Client: An exposed tryptophan sits among aromatic side chains on the strands of my target, chaoptin from Caerostris, possibly just one domain.

The target is: MGENLDVLELSGNQMEELPERAFANLQMLNSLDLENNRIRNIHPKAFEGIESSLEWLKLGDNELPSVPAQSLRRLRKLRQLDLRQNRIERIAEDDFRHYGRTLKFIYLQKNRLHTIEVNSLNELDSLVWLYLPSNQLSVAPYETFRAVLDTLQILDLHGECCIHDYREEKVTQISIKKCVSTLNFLVGYQLLHVKLSVL

My starting antibody Fv, numbered sequentially along each chain, is: VH: EVQLLQSGAELVRPGALVKLSCKASGFTIRDYTIHWVKQRPEQGLEWFGWIIPVSGLTIYDPKFQGKASITADTSSNTAYLQLSSLTSEDTAVYYCAGQDRELLAVAYWGQGTSVTVSS VL: DVLMTQTPLSLPVSLGDQASISCRSSQSISLDKDLQFLEWYLQKPGQSPKLLIYKASNRFSGVPDRFSGSGSGTDFTLKISRVEAEDLGVYYCFQAFGDSYTFGGGTKLEIK

Predicted starting complex, target first:
């Protein structure tokens, strides 16, 4: 594998960790597939050397306990982040800090999410798809998602007990899959109640 | 009726610039992602890019980056495709098409605008 | 980029025949088993493309039930159970996964 490689597929192995500079000699690497391993730790400098080339990172079907934010924070071109089927329990406020402005597609289905912190999505200026089904979210407050609603095409929450009615707001292009809930919007603590059935 | 009405045929010289329009009726363009698709004579369909009109966010096929500029004006319910530095390779029919937000599928096609680049 | 390989390129049929068109992507265009980012279009001569199938298997409004789509991951099929004259034209598959959007090369359905 030479320094001109743009796609590396390492899926279906038994890797448990990514060490410092694991891919540093692959300076043109655009797409990295690490799906279906046992990764639970990623060194903060694991992606050193590919910060200006990596656009698609597939980490699905691993054992990550959280978004590996410290390892991702220097990536300048990351557009797609696949974290499905891991063990992530929350999205913290800094999980997308520094690298989130280029992200367009985030896949988080089949994790253990019970919380998305209210400011965690604020830097996702270009987010188009946010995929969240098969988690443990009991609420999806408007305030948590407000920063991304103008760019989203997909906000998929099916199987979650969190409903957002976007018909009377500026974001009308979004496909939202819903469960049964009472949806409340706070504008000076005024609430708009919308009830939808779980499919 | 949901319709996308495209501007009329263009006959232009090499190196020129042309701006094509795509006006929606029967729906509000801000509710849809608008795609542009190129088809050269007797050839297949080529996806160019899309825009989300409410935010102005665009994505382009890399080979058309710099050739094309996609914009939208929600107040006039119109999307635009601007093509620059025209060559004979740009002779084609250009379609605009709306992506339905519920289906997430490119469902609503304009009639196409023919652009002919000749010297 | 995701390559879409469509076969056959030309499909001669008699009216009333069953037709089958294959589309293969160079990488998976699925998020899970129920969400396939694959669409099928028919373009008749001199007309705009028309959506037939979305999400691999769902018929668009007004599309006759003789059209059916199937497949997942990388392999997709469009079937027409009984070809009628109005079905003639060029069929395209289209993938819309992420930011990589690609048409297949087309299959011309024509009379023998």
């Amino acid at each position: 594998m030479g320094e001109n490689l743009d796609v590396l597929e390492l899926s279906g192995n038994q890797m448990e960790e990514l060490p410092e500079r694991a891919f540093a000699n692959l300076q043109m690497l655009n797409s990295l597939d690490l799906e279906n391993n046992r990764i639970r730790n990623i060194h903060p400098k694991a992606f050193e050397g590919i910060e200006s080339s990596l656009e698609w990172l597939k980490l699905g079907d691993n054992e990550l306990p959280s978004v590996p934010a410290q390892s991702l924070r220097r990536l300048r071109k990351l557009r797609q982040l696949d974290l499905r089927q891991n063990r992530i329990e929350r999205i913290a406020e800094d999980d997308f800090r520094h690298y989130g402005r280029t992200l367009k597609f985030i896949y988080l289905q089949k994790n253990r999410l019970h919380t998305i912190e209210v400011n965690s999505l604020n830097e996702l200026d270009s987010l188009v798809w946010l995929y969240l089904p098969s988690n443990q979210l009991s609420v999806a407050p408007y305030e948590t998602f407000r920063a991304v609603l103008d760019t989203l095409q997909i906000l998929d929450l099916h199987g979650e007990c969190c409903i957002h009615d976007y018909r009377e707001e500026k974001v009308t292009q979004i496909s939202i899959k819903k469960c049964v809930s009472t949806l409340n919007f706070l504008v000076g603590y005024q609430l708009l109640h919308v009830k939808l059935s779980v499919l | 009726e949901v319709q996308l009405l495209q501007s009329g045929a263009e006959l232009v010289r090499p190196g020129a610039l042309v701006k094509l329009s795509c006006k929606a009726s029967g729906f509000t363009i801000r509710d849809y992602t608008i795609h542009w698709v190129k088809q050269r004579p007797e050839q297949g369909l080529e996806w160019f890019g899309w825009i989300i009109p409410v935010s102005g966010l665009t994505i382009y096929d890399p080979k058309f980056q710099g050739k094309a500029s996609i914009t939208a004006d929600t107040s006039s319910n119109t999307a635009y495709l601007q093509l620059s530095s025209l060559t004979s390779e740009d002779t084609a029919v250009y379609y605009c098409a709306g992506q339905d937000r519920e289906l997430l599928a490119v469902a609503y096609w304009g009639q196409g605008t023919s652009v002919t680049v000749s010297s | 980029d995701v390559l879409m390989t469509q076969t056959p390129l030309s499909l001669p049929v008699s009216l009333g025949d069953q037709a089958s068109i294959s589309c293969r992507s160079s990488q998976s265009i699925s998020l899970d088993k129920d969400l396939q980012f694959l669409e099928w279009y028919l373009q008749k001569p001199g007309q705009s493309p028309k959506l037939l199938i979305y999400k691999a298997s769902n018929r668009f409004s007004g599309v006759p039930d003789r059209f059916s789509g199937s497949g997942s991951g990388t392999d997709f099929t469009l079937k027409i159970s009984r070809v009628e004259a109005e079905d003639l034209g060029v069929y395209y598959c289209f993938q819309a996964f992420g930011d990589s959007y690609t048409f297949g090369g087309g299959t011309k359905l024509e009379i023998k």

Consultant: That is target Trp129, against light Phe37 and Phe97. Every structure and outcome here comes from computer prediction, with no laboratory measurement. Each step is compared with the baseline, the best design so far.

Client: Heavy Arg101, in CDR-H3, has no steady target contact. Does heavy R101I hurt or help?

Consultant: It hurts predicted binding. Isoleucine finds no steady partner either, and heavy Ile52 loses target Gln153. The contacts leave the cause unclear.

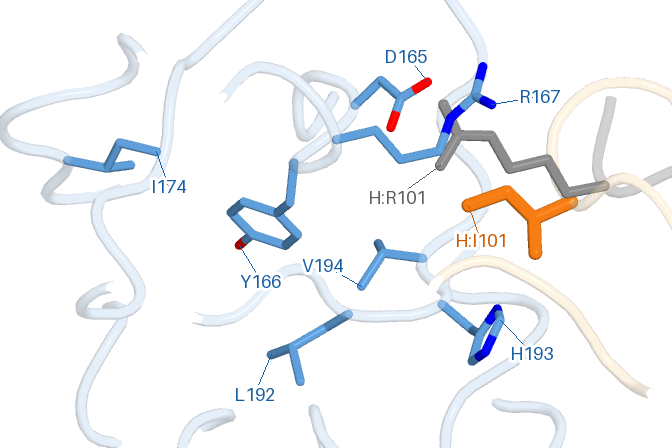
Heavy R101I near target Arg167 and Leu192, with the old side chain gray, the new orange and target residues blue. Dashes in these pictures mark polar contacts in a single prediction; the description keeps to bonds found in a majority of the models.

Client: Light Leu31, in CDR-L1, rests against target Tyr107 and Tyr131. Does the L31P variant hold on more tightly?

Consultant: Seemingly not; its modelled grip loosens. Proline keeps only Tyr107, and light Phe97 loses target Trp56. Its short ring probably cannot span both tyrosines.

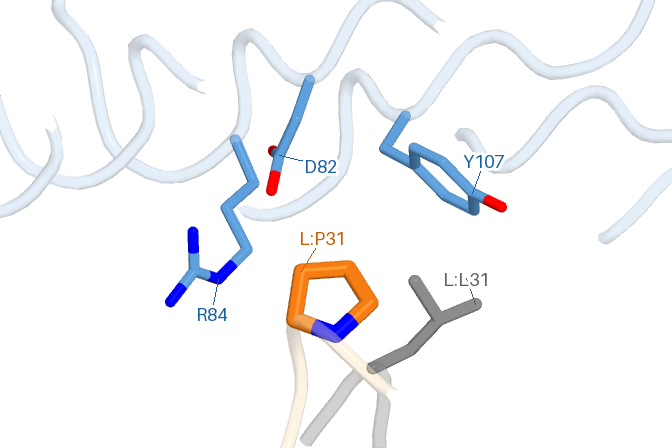
Light L31P near target Arg84 and Tyr107, with the old binder overlaid on the new pose.

Client: Light Asp99, in CDR-L3, forms a salt bridge with target Arg79 and touches Phe105. Does D99F make the binder stickier?

Consultant: No, far less sticky in the prediction. No reliable binding arrangement emerges, plausibly because phenylalanine cannot pair with the arginine's charge.

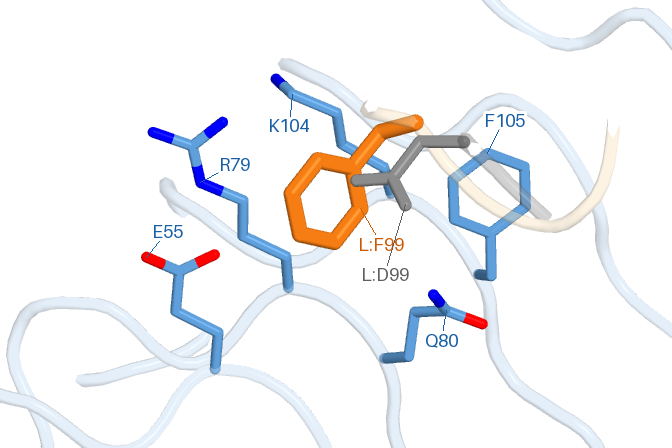
Light D99F near target Arg79, Lys104 and Phe105.

Client: Light Gly98 only grazes target Gln80, Phe105, Tyr107 and Trp129. What's the likely effect of G98Q?

Consultant: Likely a gain in binding, so it joins the baseline. Glutamine hydrogen-bonds to Gln80 and Tyr107 and lies against Phe105 and Trp129, although light Phe97 loses target Trp56. It seems to fill vacant space while satisfying polar neighbors.

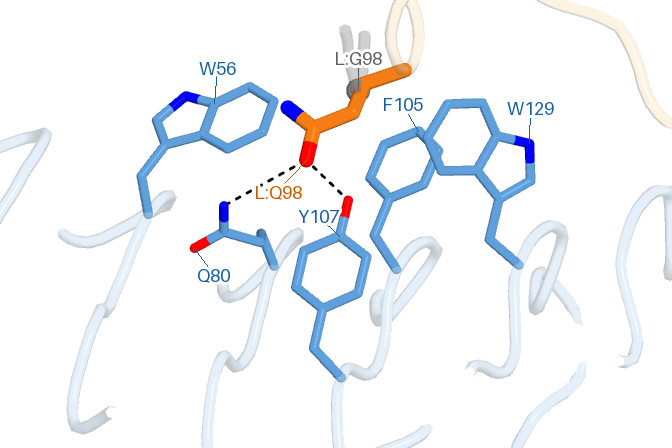
Light G98Q among target Gln80, Phe105, Tyr107 and Trp129.

Client: Back to light Asp99, partner of target Arg79. After D99V, how well does the binder bind?

Consultant: Probably far less well than before. The complex cannot be placed with confidence. Valine is much smaller than phenylalanine, which points to the missing charge more than to bulk.

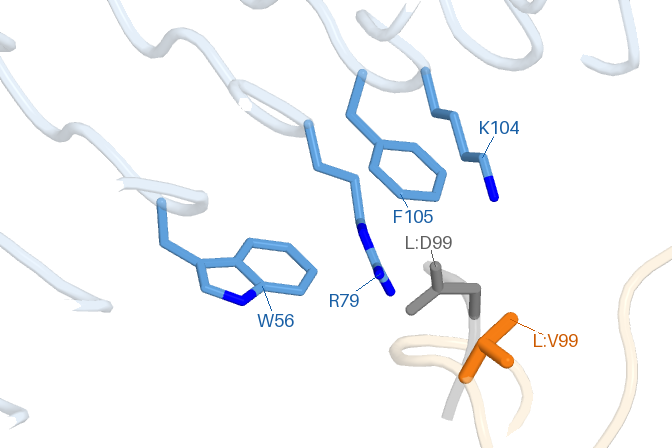
Light D99V near target Arg79 and Phe105, with the variant overlaid on the earlier pose.

Client: Say whether light D99M, replacing that same salt-bridging aspartate, hurts or helps.

Consultant: It hurts predicted binding badly. Methionine touches target Trp56, Arg79, Lys104 and Phe105, but nonpolar contact apparently cannot replace the charge pair.

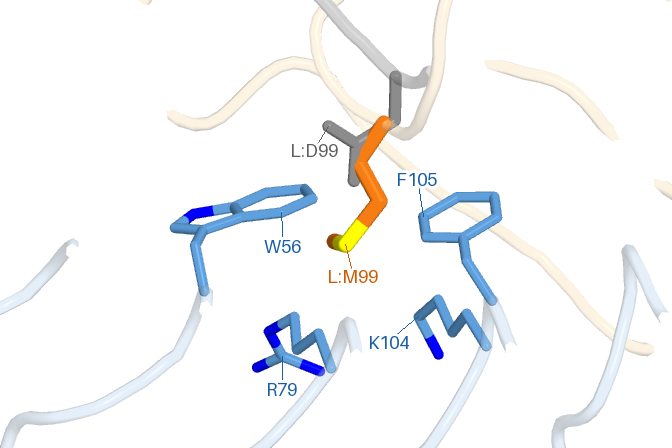
Light D99M among target Trp56, Arg79, Lys104 and Phe105.

Client: Light Gln98 hydrogen-bonds to target Gln80 and Tyr107 and touches Phe105 and Trp129. Does Q98R hold on more tightly?

Consultant: Seemingly not; its computed grip loosens sharply. Arginine trades those contacts for target Trp56, even as light Asp99 gains a salt bridge to target Lys104. It may be too long or too charged for glutamine's niche.

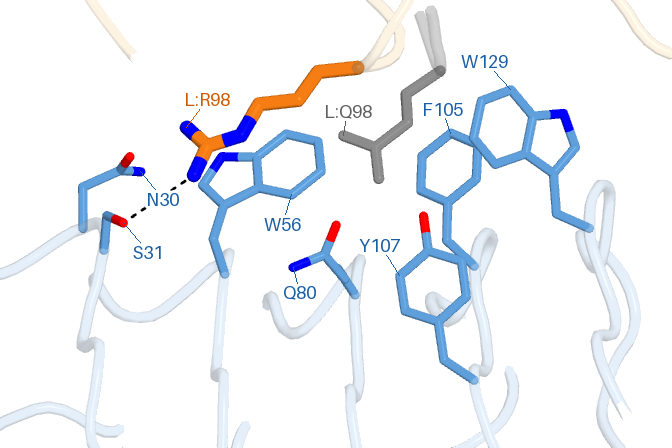
Light Q98R with target Trp56, Gln80, Tyr107 and Trp129.

Client: Light Asp32, in CDR-L1, has no steady partner. Does D32S make the binder stickier?

Consultant: No, about equally sticky by prediction, so aspartate stays. Serine brushes target Tyr131, and light Leu31 reaches target Trp129, apparently too little to matter.

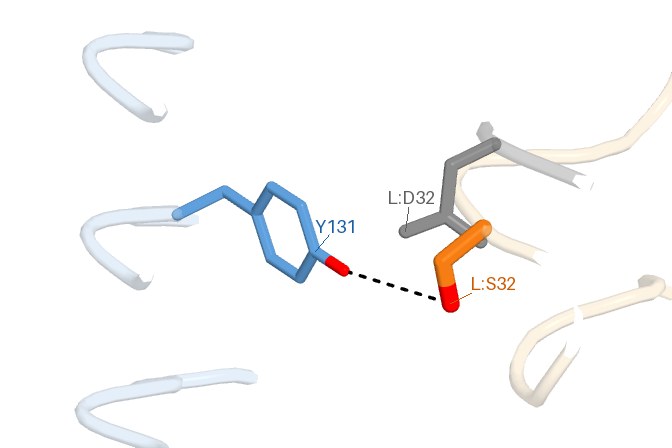
Light D32S beside target Tyr131.

Client: Light Phe97, in CDR-L3, leans on target Trp129. What's the likely effect of F97S?

Consultant: Likely a large loss in binding. No trustworthy pose remains. Small, polar serine presumably cannot replace the broad ring that covers the tryptophan.

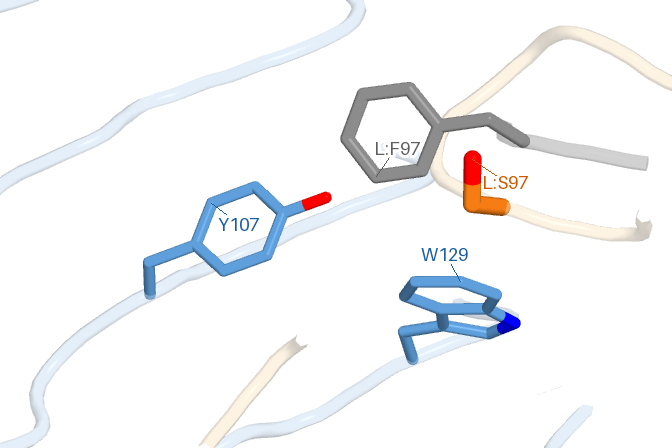
Light F97S near target Tyr107 and Trp129.

Client: Light Gln98 still bonds to target Gln80 and Tyr107. After Q98L, how well does the binder bind?

Consultant: Probably much less well. Leucine touches target Gln80, Phe105 and Trp129, and light Asp99 gains a salt bridge to target Lys104, but both hydrogen bonds vanish. Filling this space seems to pay only when its polar groups find a partner.

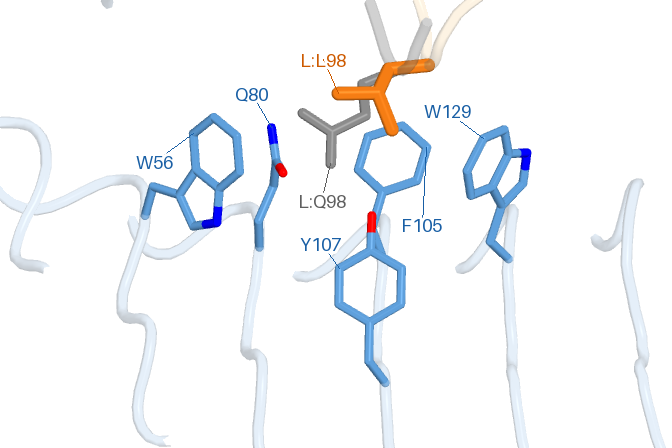
Light Q98L among target Gln80, Phe105, Tyr107 and Trp129.

Client: Light Ala96, in CDR-L3, hardly reaches target Trp129. Does A96R hurt or help?

Consultant: It helps predicted binding and enters the baseline alongside G98Q. Arginine also just skims Trp129, while light Leu31 gains contact with that ring and light Asp32 approaches the like-charged target Asp156. The benefit may be indirect, through the seating of CDR-L1, but the contacts don't settle it.

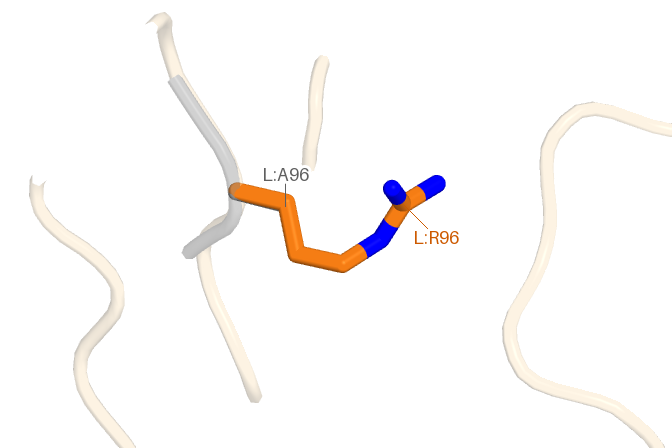
Light A96R, with no target residue close enough to draw.

Client: Light Phe37, in CDR-L1, now sits against target Trp129 and Ile154. Does F37Y hold on more tightly?

Consultant: Seemingly not; its modelled grip loosens greatly. Tyrosine keeps Trp129 and hydrogen-bonds to target Tyr131, but loses Ile154, and the binder shifts. Light Leu31 leaves Trp129, while light Asp32 loses a hydrogen bond to Tyr131 and moves away from target Asp156. The added hydroxyl may disrupt a snug nonpolar fit.

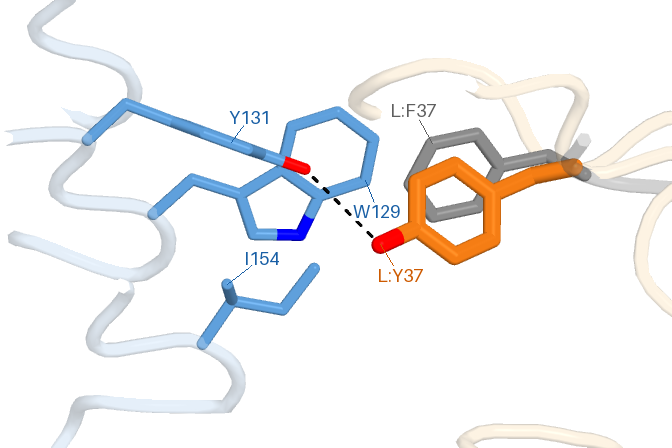
Light F37Y with target Trp129, Tyr131 and Ile154.

Client: Heavy Thr33, in CDR-H1, hydrogen-bonds to target Gln153. Does T33N make the binder stickier?

Consultant: No, it is predicted to be less sticky. Asparagine keeps the bond, but target Lys104 swaps its contact with heavy Ile59 for a salt bridge with light Asp99. Threonine's compact shape may fit better, though that is uncertain.

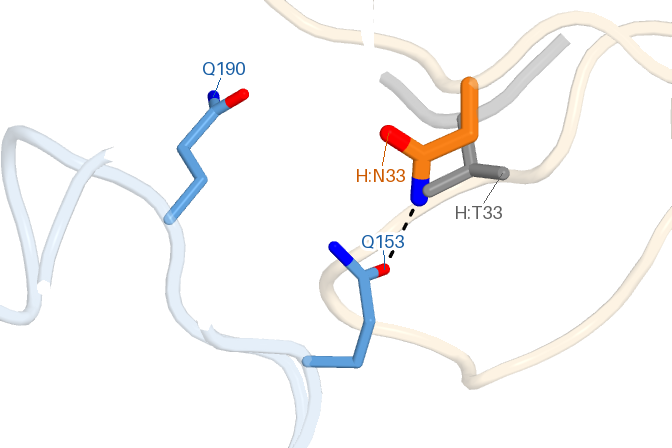
Heavy T33N near target Gln153 and Gln190.

Client: Returning to light Phe37, against target Trp129 and Ile154, what's the likely effect of F37G?

Consultant: Likely a loss in binding. Glycine makes no steady contact and the pose moves; light Asp32 loses its bond to target Tyr131, while light Asp99 meets target Trp56. Taken with tyrosine, this suggests the spot prefers a purely nonpolar ring.

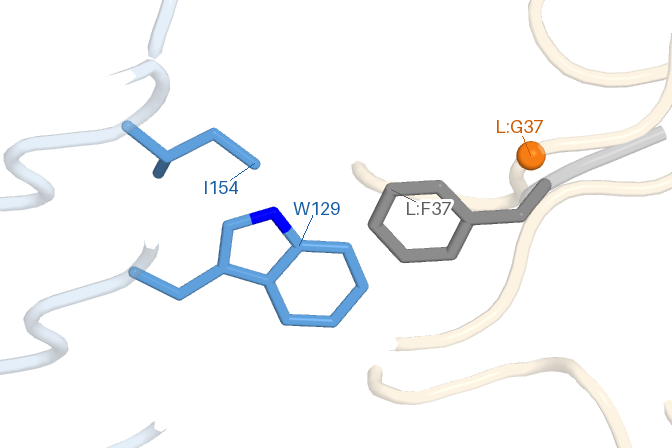
Light F37G near target Trp129 and Ile154.

Client: Light Asp32 now hydrogen-bonds to target Tyr131, close to Asp156. After D32V, how well does the binder bind?

Consultant: Probably less well. Valine has no steady partner, the binder shifts, and light Leu31 loses target Trp129. The lost hydrogen bond may outweigh any relief of charge repulsion. Serine's tolerance on an earlier baseline hints that polarity matters more than charge here.

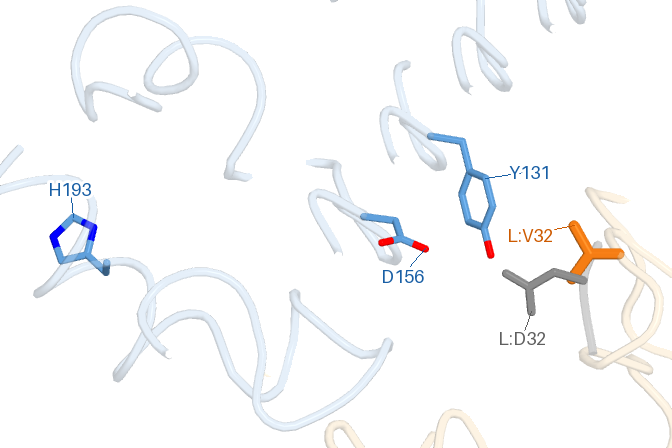
Light D32V near target Tyr131 and Asp156.

Client: Light Gln98 currently bonds to target Tyr107 and touches Phe105 and Trp129. Does reverting it, with Q98G, hurt or help?

Consultant: It hurts predicted binding. Glycine only skims Phe105 and Trp129, the hydrogen bond disappears, and the pose shifts. Glutamine thus appears to contribute even with light Arg96 present.

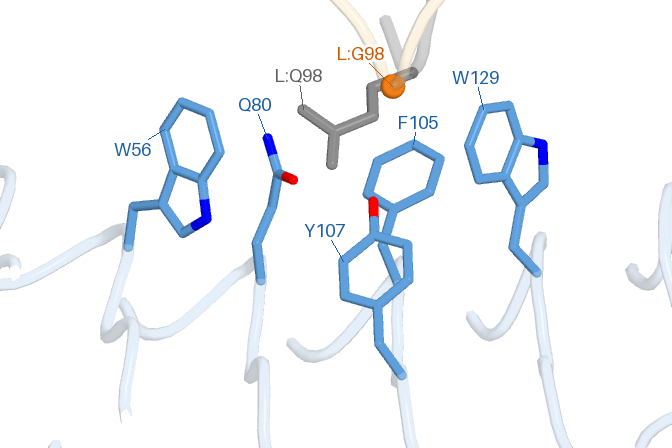
Light Q98G near target Phe105, Tyr107 and Trp129.

Client: Which design comes out best overall?

Consultant: The one carrying the light mutations A96R/G98Q. Its predicted binding is far better than the start's, with a confidently modelled interface.

Its sequence is: VH: EVQLLQSGAELVRPGALVKLSCKASGFTIRDYTIHWVKQRPEQGLEWFGWIIPVSGLTIYDPKFQGKASITADTSSNTAYLQLSSLTSEDTAVYYCAGQDRELLAVAYWGQGTSVTVSS VL: DVLMTQTPLSLPVSLGDQASISCRSSQSISLDKDLQFLEWYLQKPGQSPKLLIYKASNRFSGVPDRFSGSGSGTDFTLKISRVEAEDLGVYYCFQRFQDSYTFGGGTKLEIK

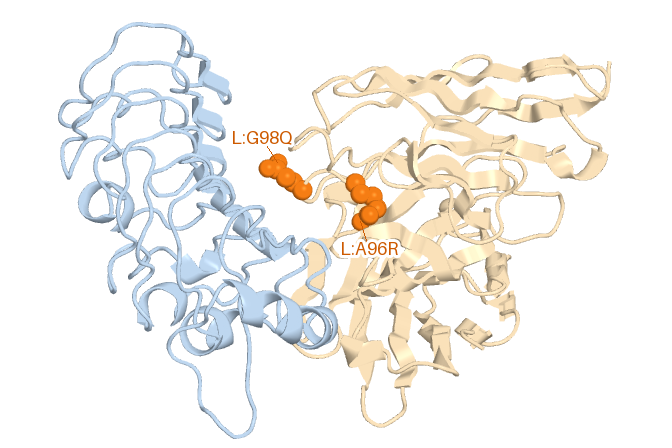
The whole final complex, with the target pale blue, the binder pale orange and the side chains changed by light A96R/G98Q as orange spheres.

Client: So what does this target want from a binder?

Consultant: The predictions favor nonpolar cover over its aromatic strands: light Phe37 and Phe97 on target Trp129, and light Leu31 spanning target Tyr107, Trp129 and Tyr131. Around that they favor matched polar partners: an acid at light 99 for target Arg79, a neutral amide at light 98 for target Tyr107, and probably a polar side chain at light 32 near target Tyr131. Arginine is preferred to alanine at light 96, for unclear reasons.

On the heavy chain, they favor keeping Thr33 for target Gln153, and Arg101, which touches target Val187 in the final model. CDR-H2 also meets the target around Asp150 and Thr151, but no mutation probes it.

They disfavor removing either light phenylalanine's ring, adding a hydroxyl at light 37, putting proline at light 31 or arginine at light 98, and trading polar partners for greasy side chains, even ones that touch more of the target.